# Side-chain swaps in a minibinder against Alistipes ribonuclease P protein

The target is the protein component of Alistipes ribonuclease P, the enzyme that trims the 5′ leader from precursor tRNA. The site combines a hydrophobic patch, where a helix meets a β-sheet, with a lysine-rich loop and nearby arginines.

Target sequence: MTDRSLPRQERLRSFGAIRRLFESGESGFVYPLRYVWIAEADEIPSVEVLFSVPKKFQKRANKRNLQRRRMKEAYRLNKEIFDREGNPVALDLALIYSSKELTPYRVIEHAVQKIMEQIMARL

Starting binder, 66 residues in three helices: QKKKSESELIREINELRRELLSSDDDDDEDELILILELALMLGSEEGRRMRREVFELYEAKRARQQ

A model of the two together, with the target as the first chain:
Amino acid sequence: MTDRSLPRQERLRSFGAIRRLFESGESGFVYPLRYVWIAEADEIPSVEVLFSVPKKFQKRANKRNLQRRRMKEAYRLNKEIFDREGNPVALDLALIYSSKELTPYRVIEHAVQKIMEQIMARL
Amino acid sequence: QKKKSESELIREINELRRELLSSDDDDDEDELILILELALMLGSEEGRRMRREVFELYEAKRARQQ
Repeated sequence: MTDRSLPRQERLRSFGAIRRLFESGESGFVYPLRYVWIAEADEIPSVEVLFSVPKKFQKRANKRNLQRRRMKEAYRLNKEIFDREGNPVALDLALIYSSKELTPYRVIEHAVQKIMEQIMARL
Repeated sequence: QKKKSESELIREINELRRELLSSDDDDDEDELILILELALMLGSEEGRRMRREVFELYEAKRARQQ
């Protein structure tokens, strides 16, 4: 059964986890998103995600909130990609909106899907 | 599109850090995350030091916002 909610325990909020992610994680880019990720084998699989829309790329708060919501929705609707083939890993992921263009939802969703597939191919 | 040099990355990161120090915006976390990601592109000892410094700034900003 695919759970498409994004509950608080699935959002990357731990200071220690964020520190480890950016000290040891791998990065990549799929327009318009940059991403950083780290995975470890774990008996209890988990995925925690951080969504960022920096002012450098979108200066107006309503536009930043819009793109952040779009990134969260794209992740929510495509979470099952991480559930494929039963990979038992603890995955931490940061998604960072990295375009001065206000790209439409379908562009963001394609990037999220491709990022997820790239990560899964590396596991 | 031209790949940025390490000196250009350092300059951009430092400009973002200066802007962040003068800001008290609720969205500062998004900017800190960008700075951390940009710092990952630095492979030198200076890059590792800069990541530590930026993360300390992140910690301080996050604690103040809680």

All structures and effects are computed: each outcome reflects how a structure prediction model rates the interface, not a laboratory measurement. Each trial modifies the parent sequence, the best design so far, and is compared with it.

## Trial 1: E31L

E31L, in binder helix 2, is predicted to bind worse. The glutamate hydrogen-bonds to the backbone of target K55, which a leucine side chain cannot do. That loss may explain the result, although the variant's placement is uncertain.

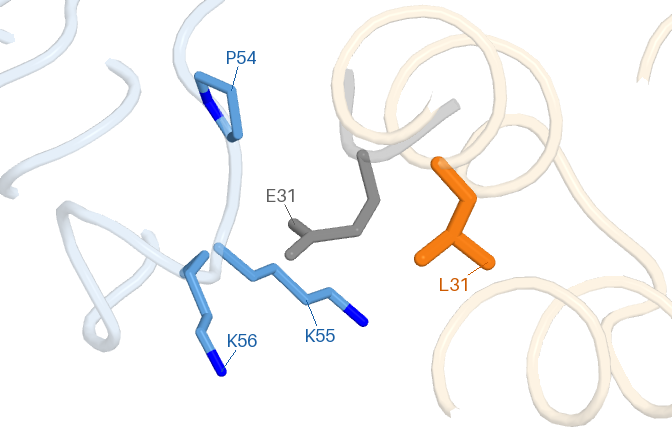
The E31L swap, with the old side chain gray, the new one orange, and target P54, K55 and K56 blue. Dashes in these pictures mark polar contacts in a single prediction; the discussion ignores those that don't recur across predictions.

## Trial 2: E12R

Predicted affinity is lower with E12R in helix 1. The glutamate forms a salt bridge with target K56, so arginine plausibly turns attraction into repulsion. No reliable pose emerges to confirm this.

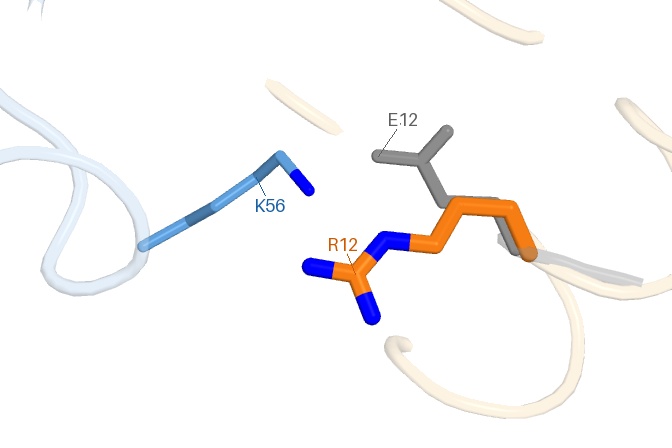
E12R overlaid on the parent pose, with target K56.

## Trial 3: L34D

The helix 2 swap L34D is predicted to be harmful. Leucine rests against target P54, K56 and F57. The new contacts are unresolved, but a short, charged aspartate probably covers these rings and the lysine's hydrocarbon stem poorly.

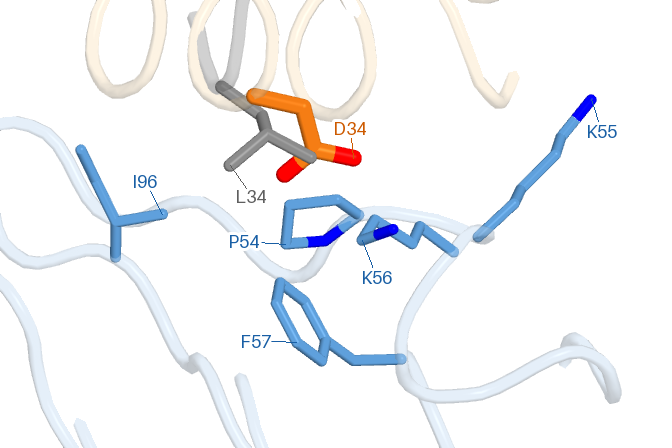
L34D overlaid on the parent pose, with target P54, K56 and F57.

## Trial 4: D30I

The modelled interface deteriorates sharply with D30I in helix 2. The aspartate lies against target S52, makes backbone-mediated hydrogen bonds with S52 and V53, and pairs with target R68. Isoleucine removes the carboxylate, likely disrupting this polar network, and the binder has no dependable placement.

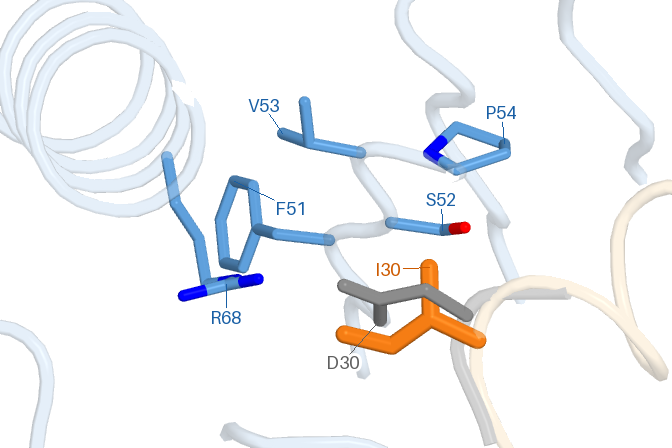
D30I overlaid on the parent pose, with target S52, V53 and R68.

## Trial 5: D25G

D25G, in the loop before helix 2, is predicted to be harmless but brings no gain, and is not kept. The salt bridge to target K55 disappears, and glycine finds no lasting partner. Shifts elsewhere may balance out: binder R51 gains contact with target F22, for example, while binder Y58 loses target I18.

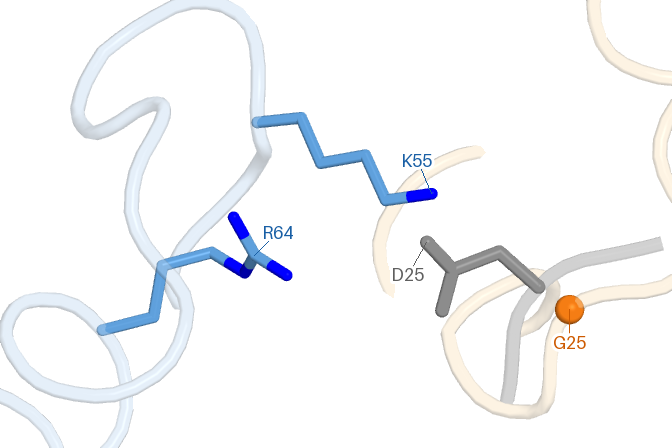
D25G with target K55 and R64.

## Trial 6: I33E and R62E

Together, I33E in helix 2 and R62E in helix 3 are predicted to destabilize the complex severely. The isoleucine nestles among target F22, L50, S52 and I96, while the arginine touches target R13 and hydrogen-bonds to its backbone. Burying a charge in the hydrophobic patch is probably costly, but the pose is uncertain and neither swap is tested alone.

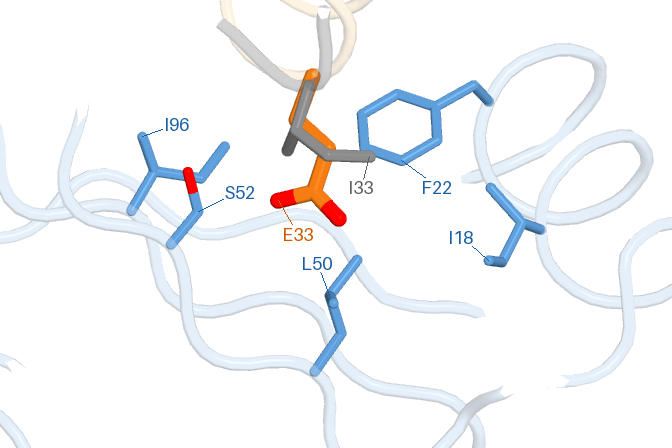
I33E overlaid on the parent pose, with target F22, L50, S52 and I96.

## Trial 7: I33Q

I33Q alone is predicted to bind far worse. Its contacts cannot be assigned, but glutamine is neutral, which suggests that the pocket around target F22, L50 and I96 disfavors polar groups even without a charge.

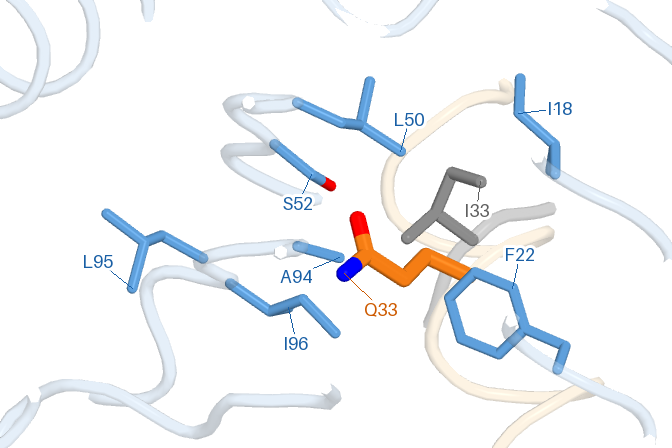
I33Q overlaid on the parent pose, with target F22, L50 and I96.

## Trial 8: D28W and L34Q

Combining D28W and L34Q in helix 2 lowers predicted affinity. Tryptophan cannot keep the aspartate's salt bridge to target K55, and glutamine replaces hydrocarbon with an amide beside target P54 and F57. Either could be responsible, and the model offers no trustworthy arrangement.

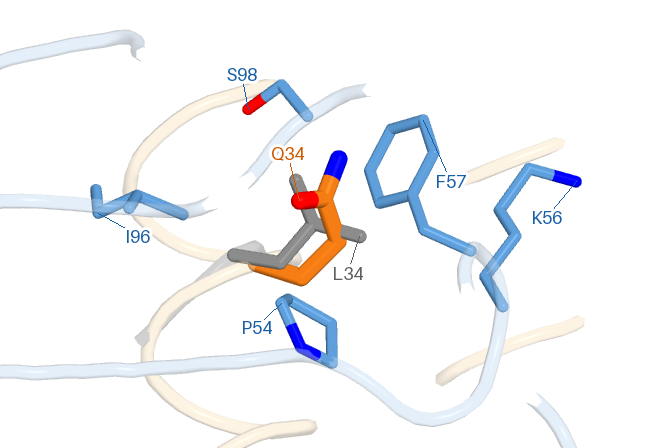
L34Q with target P54, K56 and F57.

## Trial 9: E37S and F55Q

E37S in helix 2 and F55Q in helix 3 are jointly predicted to be harmful. The glutamate lies across target R34, V36 and I96, forming a salt bridge with R34; the phenylalanine covers target F15, I18 and R19. Losing the charge, the ring or both could matter, but the variant's geometry remains unclear.

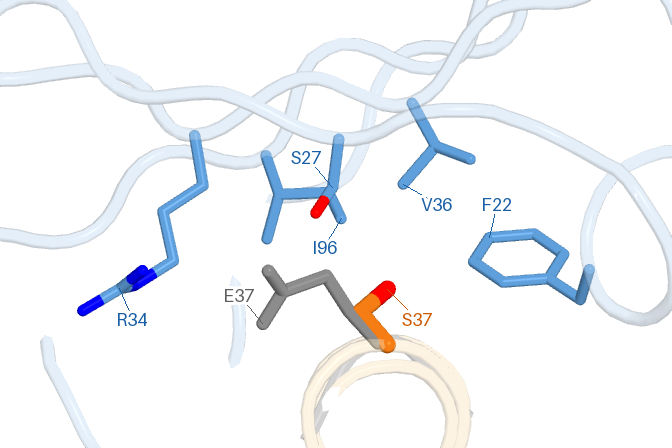
E37S overlaid on the parent pose, with target R34, V36 and I96.

## Trial 10: L34I

With L34I, the modelled interface deteriorates. Isoleucine is also hydrophobic but branches nearer the backbone, so shape may matter against target P54, K56 and F57. The pose is too uncertain to show how.

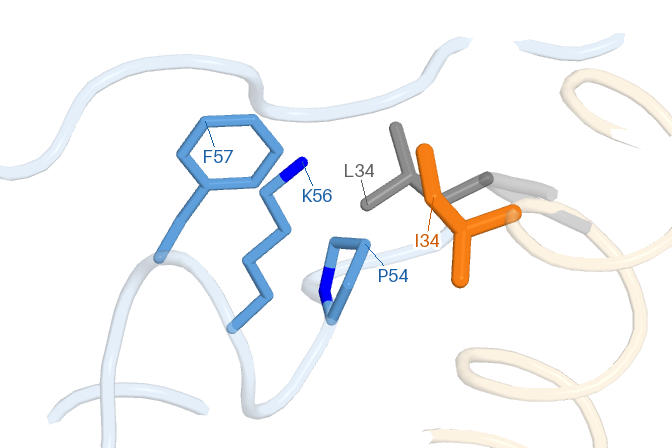
L34I with target P54, K56 and F57.

## Trial 11: Y58R

Y58R, in helix 3, is predicted to destabilize the complex. The tyrosine ring leans on target F15 and I18. A flexible, charged arginine presumably suits these nonpolar partners less well, though the binder cannot be placed reliably.

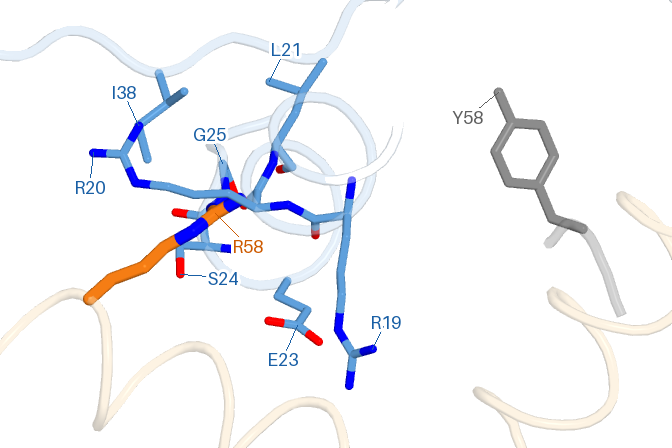
Y58R overlaid on the parent pose, with target R19, R20, L21 and E23.

## Trial 12: L34Y

L34Y is predicted to bind better and joins the parent sequence. Tyrosine keeps the contacts with target P54, K56 and F57 and adds a hydrogen bond to K56. A broad ring with a polar tip may fit this loop in a way that aspartate, glutamine and isoleucine do not. Elsewhere, binder D27 gains packing against target K55, and binder R62 loses its packing against target R13.

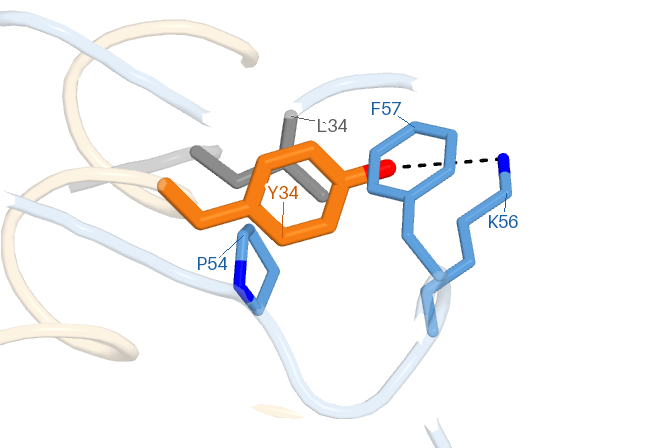
L34Y with target P54, K56 and F57.

## Trial 13: D30L

Predicted affinity is much lower with D30L, and no clear binding mode emerges. Like isoleucine, leucine cannot form the salt bridge to target R68 or offer side-chain hydrogen bonds, suggesting that hydrophobic bulk is no substitute here.

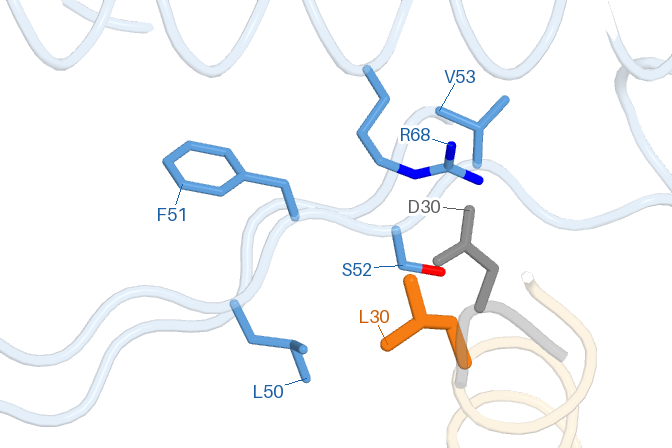
D30L with target S52, V53 and R68.

## Trial 14: L40M

The modelled interface improves greatly with L40M in helix 2, which is carried forward. In the parent sequence, leucine contacts only target F22; methionine also reaches target V36, perhaps because it is longer and more flexible. Binder E59 also gains a salt bridge with target R19. Since leucine touched V36 in the starting design, the contacts only partly explain so large an effect.

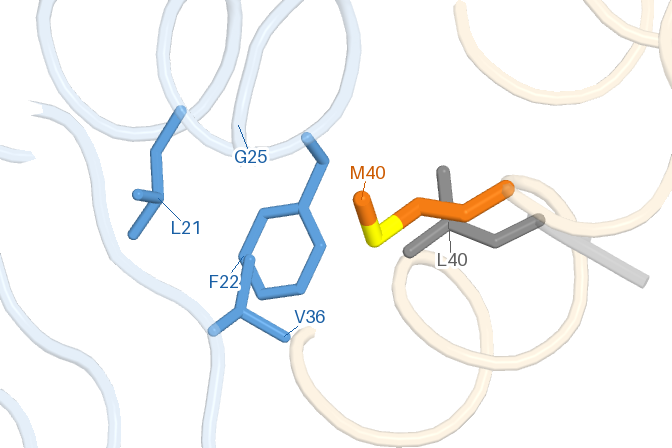
L40M with target L21, F22, G25 and V36.

## Trial 15: E31Y

The E31Y variant is predicted to bind worse. Tyrosine still lies against target K55 but loses the hydrogen bond to its backbone, a plausible cause shared with E31L. Among other shifts, binder E29 loses a salt bridge to target R11, and binder D30 trades its backbone hydrogen bond to target S52 for a different bond to that residue.

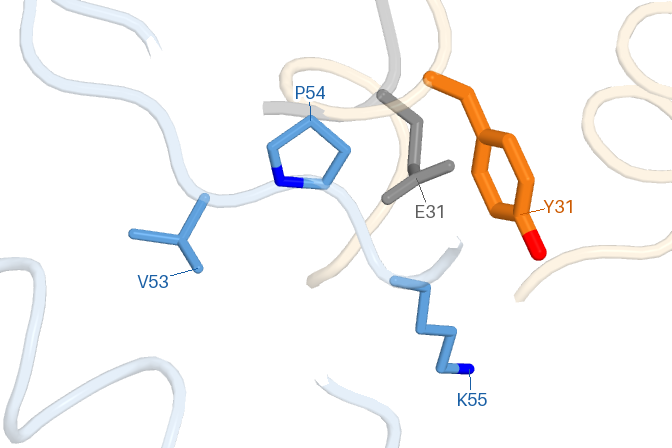
E31Y with target V53, P54 and K55.

## Trial 16: D30K and Y34H

Pairing D30K with Y34H is predicted to be very harmful. Lysine puts a positive charge where aspartate paired with target R68, and histidine offers a smaller ring to target P54, K56 and F57. Earlier swaps at position 30 make D30K a suspect, but the two effects are not separated and the pose is unreliable.

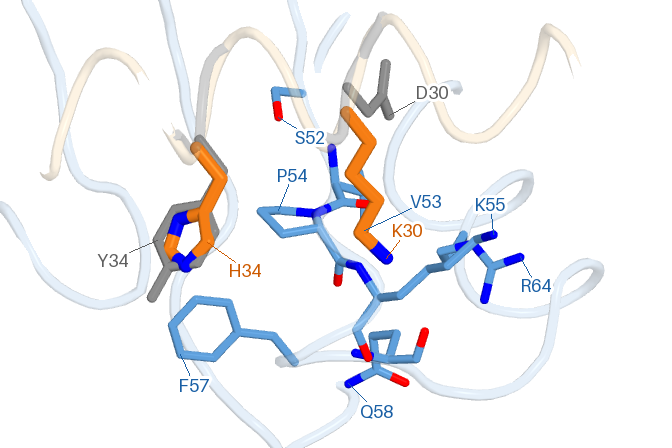
D30K and Y34H overlaid on the parent pose, with target S52, V53, P54, F57 and R64.

## Trial 17: E19A and L32F

Predicted affinity is higher with E19A in helix 1 and L32F in helix 2, and both are kept. Neither original residue has a persistent target contact. Alanine adds none and phenylalanine only grazes target I18, so the contacts do not explain the gain, and neither swap can be credited alone.

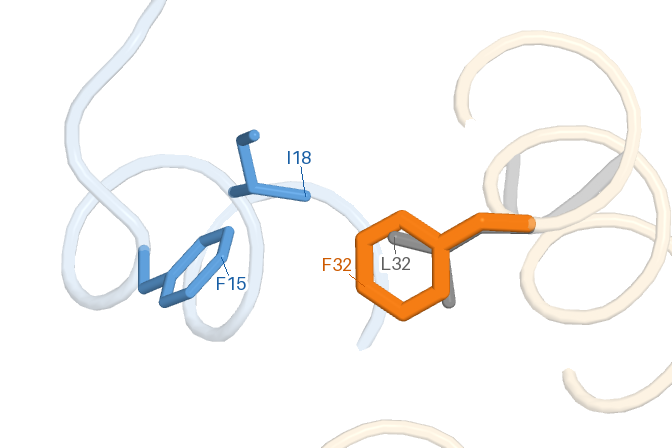
L32F with target F15 and I18.

## The design with E19A, L32F, L34Y and L40M

The best design carries these four swaps. Its interface is modelled with confidence, and it is predicted to bind far better than the starting binder.

Final sequence: QKKKSESELIREINELRRALLSSDDDDDEDEFIYILELAMMLGSEEGRRMRREVFELYEAKRARQQ

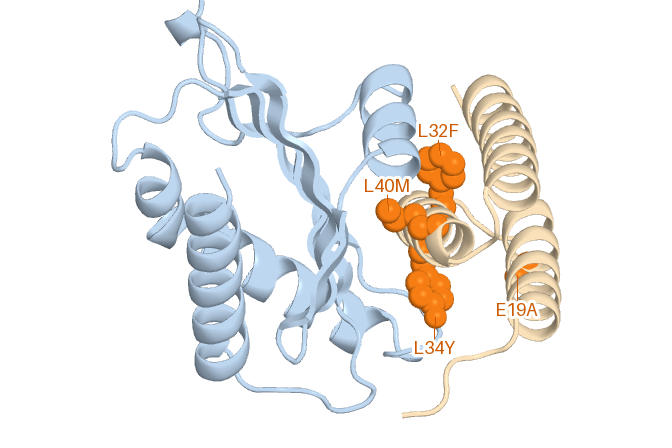
The final complex, with the target pale blue, the binder pale orange and the side chains changed by E19A, L32F, L34Y and L40M as orange spheres.

The predictions favor a binder whose helix 2 matches both kinds of target surface. Against the hydrophobic patch, they favor nonpolar side chains: binder I33 among target F22, L50 and I96, and a flexible M40 over target F22 and V36. Along the basic loop, they favor tyrosine at binder position 34, combining packing with a hydrogen bond, and well-placed acids: binder D30 for target R68 and V53, E31 for the target K55 backbone, and E12, from helix 1, for target K56. In helix 3, aromatic Y58 is preferred to arginine beside target F15. Binder E37 and F55 are supported only as a pair, as are A19 and F32, while the charge of D25 appears dispensable.

The binder changes most strongly disfavored are replacing D30 with a hydrophobic residue and making position 33 polar. The predictions also argue against arginine at 12, leucine or tyrosine at 31, and small polar or β-branched side chains at 34.